# A nanobody against an NAD(P)H-hydrate dehydratase

The target, NAD(P)H-hydrate dehydratase from Blautia sp. OF09-25XD: MGGRCCCGTGTFQKPDGKRTARFTVQHTEVPLVLDADALNLIAEDAEILSGCRAEKILTPHVGELARLLHMTIAECQRDPAGSAGRAAEKYQACCVRKDSVTVTAEEGREQYYINTSGSSALATAGSGDVLAGITGAFAAKRQCEKNEKKISLAKTAALAAYAHGKAGEAAEEKSSASYVTASEIIRGLQSI

The starting binder, a 119-residue nanobody: QVKLQESGGGLVQPGESLTLSCAVSVRDFSALNMGWYRQAPGKQREMVASILRRGRTLYLDSVKGRFTVSRDNTKNTVKLQMNSLKPEDTAIYYCNAEGMYRGRLYDYWGQGTQVTVSS

Modelled complex:
């Protein structure tokens, strides 16, 4: 069985993190999900991505996106689809721009996806890590599908963002609090 | 190496126009996204306009309708037409080339050209 997903989420925190990141990126044959601290390292030293042949999904928050693009947060906020699309073009990737309304863009396409699921209850610690995990799982499943059945990477990432939002909504319905934890989001995936 | 050279800056009066040009010495210019940024003294550098390799353009809100970015892939140039200039447009204008091509990330800047709009 070929094409298993190898997810990367915010793992490069040490002084040697750049060398480890470059080695992983250069030798990965499956789609990469780049989030959190991985995105910050890439913004500081784009050579980390040199030689990468793997399909890439970036999951930046607006602040991370601004750093990747040499833009201010305000500039990125004024044009959500445009900023997501620019990152997709710059890094030859799929970009999941995380905000109150998540936008997913793909390199080479003018079209984008707007996520309609989720709520403010998802603004909790670990929620972004859960999204990165769901995105990785969906990308792995896509990698295993036959080419004639394989949907685009961007549609895969958009479906992951949708599933994440729906799981959070399901968890919120069971909670008396105005927020949900990462563990509750994961359990919510069972009901969707 | 990739070199970017801006030209066309200068001193103008409010309401006048300038055209900035950026010549880019690179083998595969058409594969790169191009942008114009500006920085006034004591201010953060801000994106003014960009034109992606496939032609999509982005503009800072305060320049929409006044500035137009364009590219000529046969001459390896990008231009910024600046109309109806205002004193607040005074800044050093920088050309930027960015993108991935054949596994290499490009992120290169010119040295800048001064635009001064006197009151």
């Amino acid at each position: 069985m070929g094409g298993r997903c190898c997810c990367g989420t915010g793992t490069f925190q040490k002084p040697d993190g750049k060398r480890t990141a470059r080695f992983t990126v250069q030798h990965t044959e499956v789609p990469l999900v780049l989030d959190a601290d991985a995105l910050n390292l890439i913004a500081e030293d784009a050579e980390i991505l040199s030689g990468c042949r793997a399909e890439k999904i970036l999951t930046p928050h607006v602040g991370e996106l601004a750093r990747l693009l040499h833009m201010t947060i305000a500039e990125c906020q004024r044009d959500p689809a445009g900023s997501a699309g620019r990152a997709a073009e710059k890094y030859q990737a799929c970009c999941v721009r995380k905000d109150s309304v998540t936008v997913t863009a793909e390199e080479g396409r003018e079209q984008y996806y707007i996520n309609t699921s989720g709520s403010s209850a998802l603004a909790t610690a670990g929620s972004g890590d859960v999204l990165a995990g769901i995105t990785g799982a969906f990308a792995a499943k896509r990698q295993c599908e036959k080419n004639e059945k394989k949907i685009s990477l961007a549609k895969t990432a958009a479906l992951a963002a949708y599933a994440h939002g729906k799981a959070g909504e399901a968890a919120e319905e069971k909670s008396s609090a105005s927020y949900v934890t990462a563990s509750e989001i994961i359990r919510g995936l069972q009901s969707i | 190496q990739v070199k970017l050279q801006e030209s066309g800056g200068g001193l103008v009066q409010p309401g006048e126009s300038l055209t900035l040009s950026c010549a880019v010495s690179v083998r595969d210019f058409s594969a790169l996204n191009m942008g114009w940024y500006r920085q006034a003294p004591g201010k953060q550098r801000e994106m003014v306009a960009s034109i992606l390799r496939r032609g999509r353009t982005l503009y800072l809100d305060s320049v929409k309708g006044r500035f137009t970015v364009s590219r000529d892939n046969t001459k390896n140039t990008v231009k910024l037409q600046m109309n109806s200039l205002k004193p607040e447009d005074t800044a050093i204008y920088y050309c930027n080339a960015e993108g991935m091509y054949r596994g290499r990330l490009y992120d290169y800047w010119g040295q800048g050209t001064q635009v001064t709009v006197s009151s």

The site centred on a target helix bearing Arg86, Glu89 and Lys90, flanked by patches around Ala46, His70 and Glu107. The nanobody met it with framework residues as well as its CDR loops. Binder Glu98 formed salt bridges with Arg86 and Lys90, binder Arg53 with Glu89 and Glu107, and binder Asp61 with Arg78.

All structures and binding outcomes here came from computation, not experiment. Numbering is sequential along each chain and follows no antibody scheme. Each step made replacements in the incumbent, the best binder so far, and was judged against it.

## Step 1: N33D/D107L

N33D/D107L was predicted to weaken binding. In CDR3, binder Asp107 had hydrogen-bonded to target His70 and paired with Lys90, which leucine cannot do. In CDR1, Asn33 had only grazed target Glu89 and Lys90. The variant could not be placed reliably, leaving its contacts unknown.

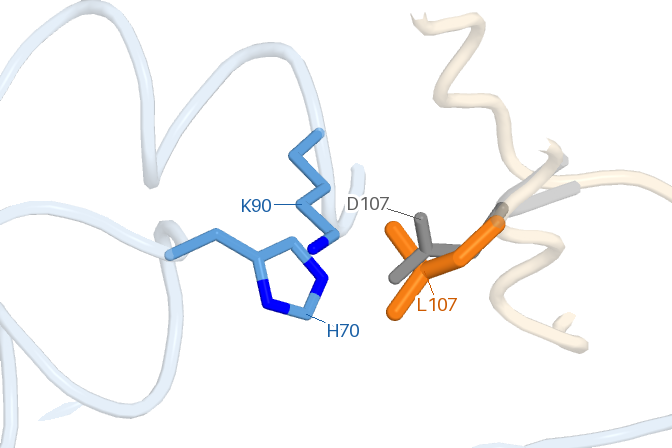
D107L beside target His70 and Lys90, overlaid on the earlier pose, with the old side chain gray, the new one orange and target residues blue. Here and below, any dashes link polar atoms that lie close in one sampled model; some don't hold up in repeat predictions, and the text doesn't count them.

## Step 2: R56Y/E98G

R56Y/E98G also weakened predicted binding. Binder Arg56, in CDR2, had brushed target Gly82 and Glu110, whereas Glu98, in CDR3, had bridged Arg86 and Lys90. No dependable pose emerged, but removing the carboxylate between those positive charges seemed the likelier cost.

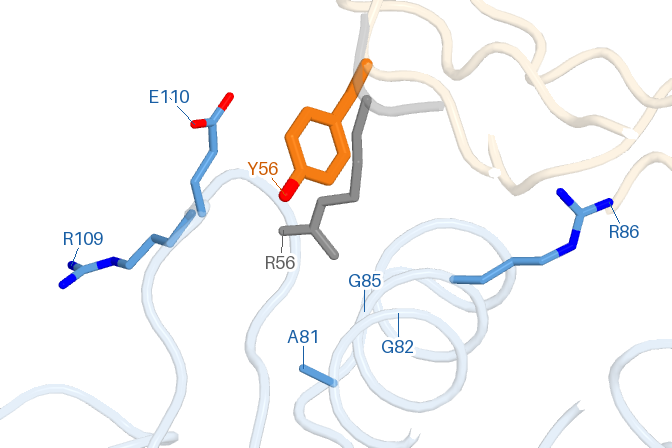
R56Y among target Ala81, Gly82, Gly85, Arg86, Arg109 and Glu110.

## Step 3: G99D/D107Q

Weaker binding was predicted for G99D/D107Q. Glutamine kept hydrogen-bonding capacity at binder position 107 but lacked the charge that had paired with target Lys90. Aspartate added a side chain where CDR3 Gly99 had skimmed that lysine. With the pose uncertain, the effects could not be separated.

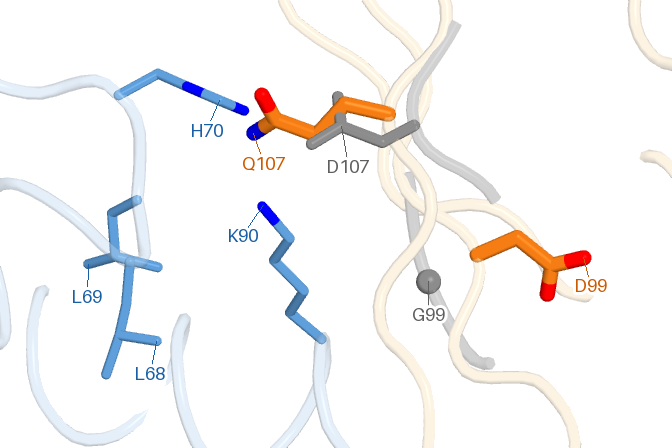
G99D/D107Q overlaid on the earlier pose, near target Leu69, His70 and Lys90.

## Step 4: M34S/L105P

M34S/L105P was predicted to strengthen binding and became the incumbent. Binder Leu105, in CDR3, had rested against target Ala46 and Tyr91; proline lay against Ala46, Glu47 and Ser50. Its compact ring may have fitted this patch better or stiffened the loop. CDR1 position 34 made no consistent contact before or after, though an indirect contribution remained possible.

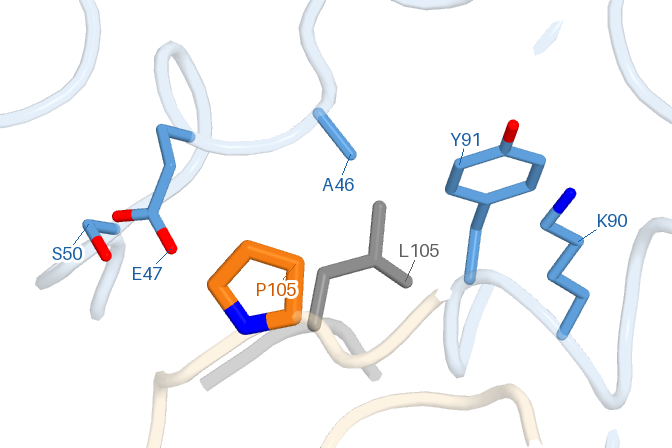
L105P with target Ala46, Glu47, Ser50, Lys90 and Tyr91.

## Step 5: G103L/P105Y

With G103L/P105Y, predicted binding weakened sharply. In CDR3, binder Gly103 had made a backbone hydrogen bond to target Gly51, close to the patch holding Pro105. Enlarging both residues may have disturbed this close approach, although no trustworthy pose was available to show it.

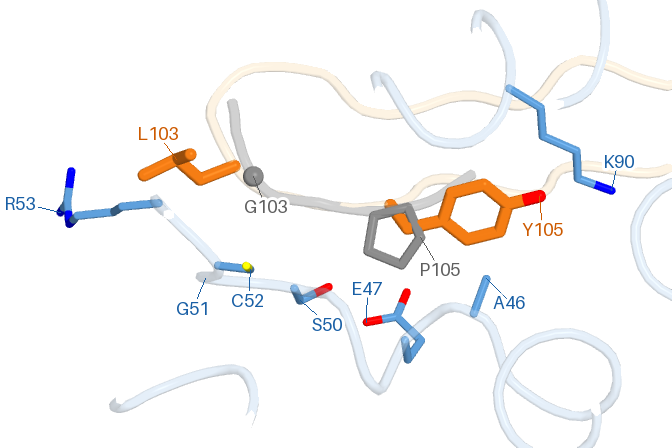
G103L/P105Y near target Ala46, Glu47, Ser50, Gly51, Cys52 and Arg53.

## Step 6: N33L/G103N

N33L/G103N strengthened predicted binding and was carried forward. Binder Leu33 nestled against target Glu89 and Lys90, which asparagine had hardly reached, plausibly using the hydrocarbon stems of those charged side chains. Asn103 retained the backbone bond to target Gly51 and added close contact with it.

Elsewhere, binder Ser50 gained a hydrogen bond to target Arg86. Binder Asp107 lost its bonds to His70 and Lys90, suggesting that they were dispensable in this setting.

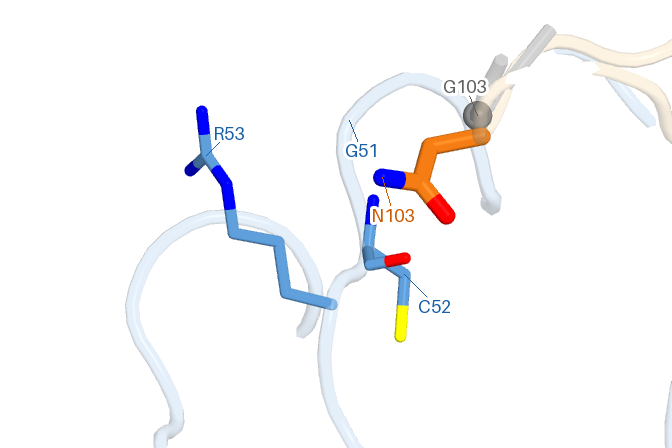
G103N beside target Gly51, Cys52 and Arg53.

## Step 7: R54H/N96F

Predicted binding strengthened with R54H/N96F, which became the new incumbent. In CDR2, binder Arg54 had formed a salt bridge with target Glu89 and touched Gly108. Histidine hydrogen-bonded to Glu89 instead and lay along Gly108, Arg109 and Glu110.

At the base of CDR3, Asn96 had made no lasting contact, but phenylalanine leaned on target Arg86, and aromatic rings generally make good partners for arginine. Either replacement could have supplied the gain.

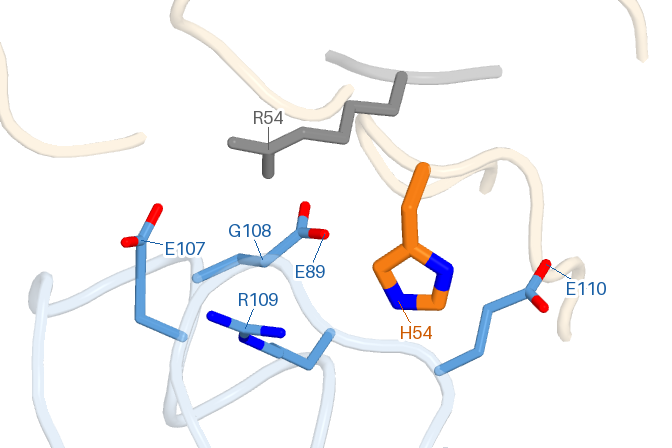
R54H with target Glu89 and the loop from Glu107 to Glu110.

## Step 8: R53E/E98L

R53E/E98L was predicted to weaken binding greatly. In CDR2, binder Arg53 had paired with target Glu89 and Glu107, so glutamate would bring like charges together. Leucine at position 98 could not maintain the salt bridges to target Arg86 and Lys90. These were inferences from the incumbent, since the variant's placement was unreliable.

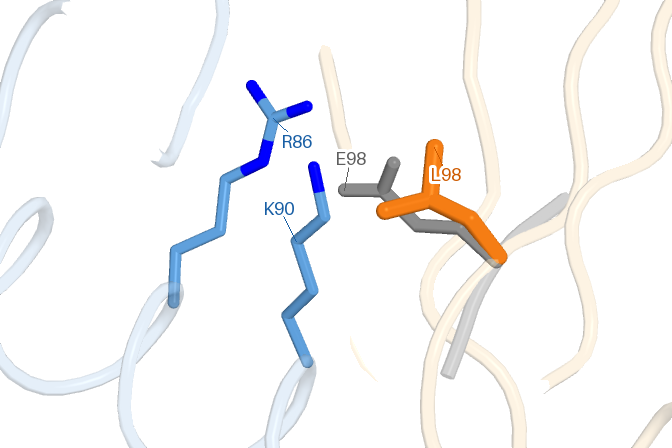
E98L overlaid on the earlier pose, beside target Arg86 and Lys90.

## Step 9: L33T/L58Q

A large loss of predicted binding followed L33T/L58Q. Binder Leu33 had covered parts of target Arg86, Glu89 and Lys90, while the shorter threonine made no sustained contact. In CDR2, Leu58 had sat against target Gly82, but glutamine merely skimmed Gly82 and Arg86. Both changes removed nonpolar contact with the central helix, which a new salt bridge from binder Arg56 to target Glu110 apparently could not offset.

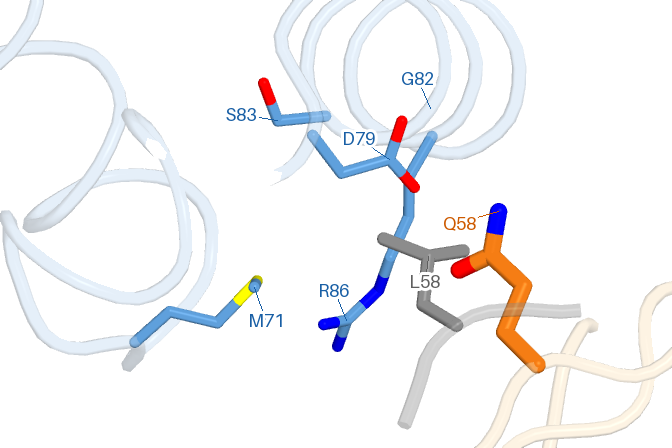
L58Q near target Met71, Asp79, Gly82, Ser83 and Arg86.

## Step 10: F96S/G99Y

F96S/G99Y gave much weaker predicted binding. Serine at binder position 96 lost the contact that phenylalanine had made with target Arg86. Tyr99, despite its size, only grazed target Lys90, so its ring did not make up for the one removed. Binder Tyr37 also lost its hydrogen bond to the backbone of target His70.

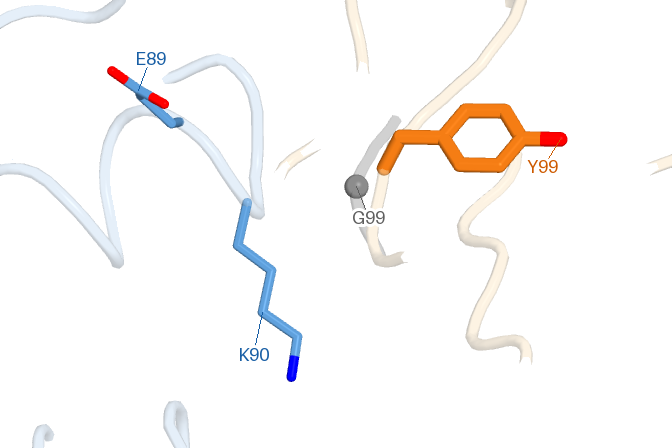
G99Y beside target Glu89 and Lys90.

## Step 11: S50Y/P105H

S50Y/P105H was predicted to weaken binding substantially. Binder Ser50, in CDR2, had hydrogen-bonded to target Arg86, whereas tyrosine simply pressed against it. His105 kept contact with target Ala46 and hydrogen-bonded to the Lys90 backbone, but gave up proline's contacts with Glu47 and Ser50. Binder Leu33 and His54 lost contacts too, suggesting that the larger rings had shifted the wider fit.

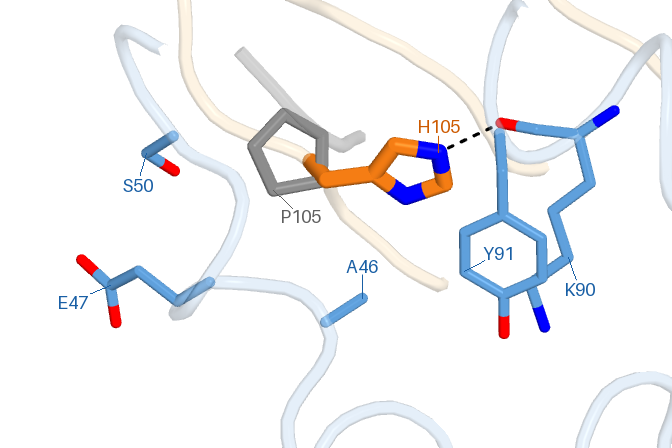
P105H among target Ala46, Glu47, Ser50, Lys90 and Tyr91.

## Step 12: R53Y/H54N

Predicted binding became far weaker with R53Y/H54N. Tyrosine could not reproduce binder Arg53's salt bridges to target Glu89 and Glu107, and asparagine offered less surface than His54 to the loop from Gly108 to Glu110. Without a credible pose, lost charge could not be distinguished from poor shape.

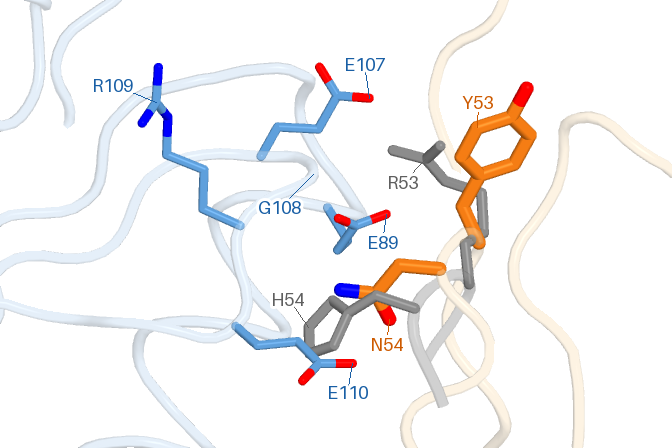
R53Y/H54N near target Glu89 and the loop from Glu107 to Glu110.

## Step 13: L58G/F96L

L58G/F96L weakened predicted binding. Glycine at binder position 58 lost leucine's contact with target Gly82. Leu96 only brushed target His70 and no longer lay against Arg86, hinting that a nonpolar side chain alone could not stand in for the aromatic ring.

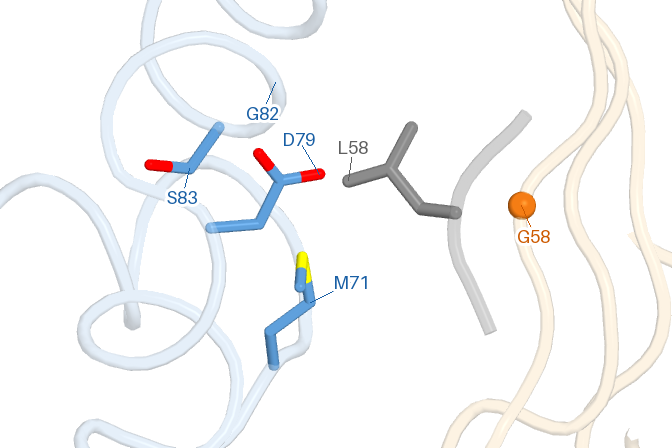
L58G near target Met71, Asp79, Gly82 and Ser83.

## Step 14: R53Q/N103K

R53Q/N103K left predicted binding about the same, and the incumbent stayed. Binder Gln53 still touched target Glu89 but made no salt bridges. Binder Lys103 preserved the backbone bond to target Gly51 while bringing its charge near the target's own Arg53. The contacts did not readily explain this tolerance, but it suggested that binder position 53 did not strictly need a positive charge.

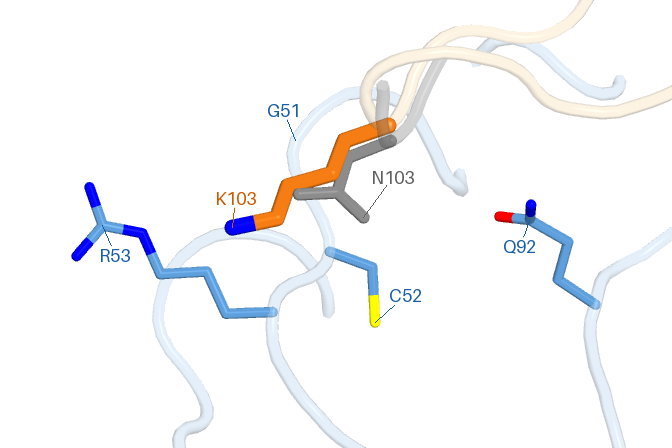
N103K with target Gly51, Cys52, Arg53 and Gln92.

## Step 15: L33N/E98R

L33N/E98R was predicted to weaken binding severely. Binder position 33 reverted to the asparagine that had scarcely touched the target, while arginine replaced Glu98's negative charge with a positive one beside target Arg86 and Lys90. Repulsion and lost nonpolar contact were both plausible, though the pose was too uncertain to confirm either.

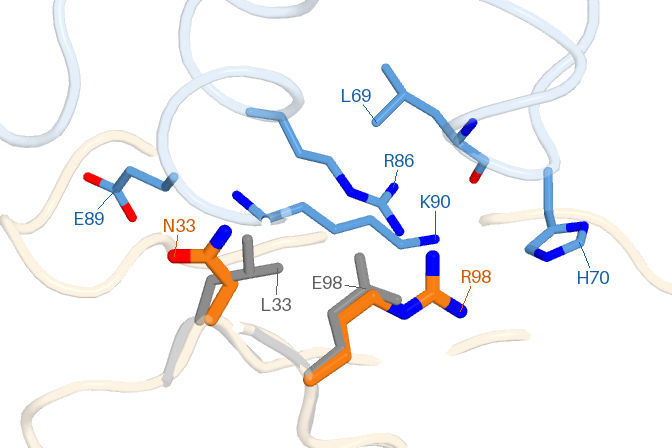
L33N/E98R overlaid on the earlier pose, with target Leu69, His70, Arg86, Glu89 and Lys90.

## The final design

The best design came from step 7 and carried N33L/M34S/R54H/N96F/G103N/L105P. It had a confidently modelled interface and was predicted to bind far more strongly than the starting nanobody.

Its sequence: QVKLQESGGGLVQPGESLTLSCAVSVRDFSALLSGWYRQAPGKQREMVASILRHGRTLYLDSVKGRFTVSRDNTKNTVKLQMNSLKPEDTAIYYCFAEGMYRNRPYDYWGQGTQVTVSS

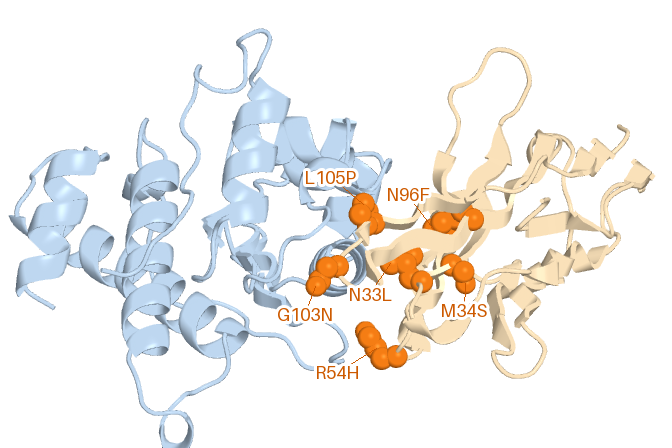
The final complex, with the target pale blue, the binder pale orange and side chains that differ from the start as orange spheres.

## What this target wants

Because replacements came in pairs, each positional preference remained an inference. Around target Arg86, Glu89 and Lys90, the predictions favored charge pairing combined with nonpolar cover: binder Glu98 for salt bridges, Leu33 along the side-chain stems, aromatic Phe96 against Arg86 and small Ser50 hydrogen-bonding to it. Binder Leu58 added cover at target Gly82.

At the edges, they favored binder His54 along the Gly108 loop and compact Pro105 by target Ala46. Binder position 103 bonded through its backbone and accepted asparagine or lysine, while position 53 accepted arginine or glutamine. Framework Tyr37, Met47 and Asp61 supplied further contacts but were never varied.

The predictions argued against removing or reversing the charge of binder Glu98, placing glutamate or tyrosine at 53, using small polar residues at 33 or 96, giving up Leu58, and introducing aromatic rings at 50 or 105. Variants that replaced Gly99 or Asp107 also fared worse in the modelling, for less clear reasons.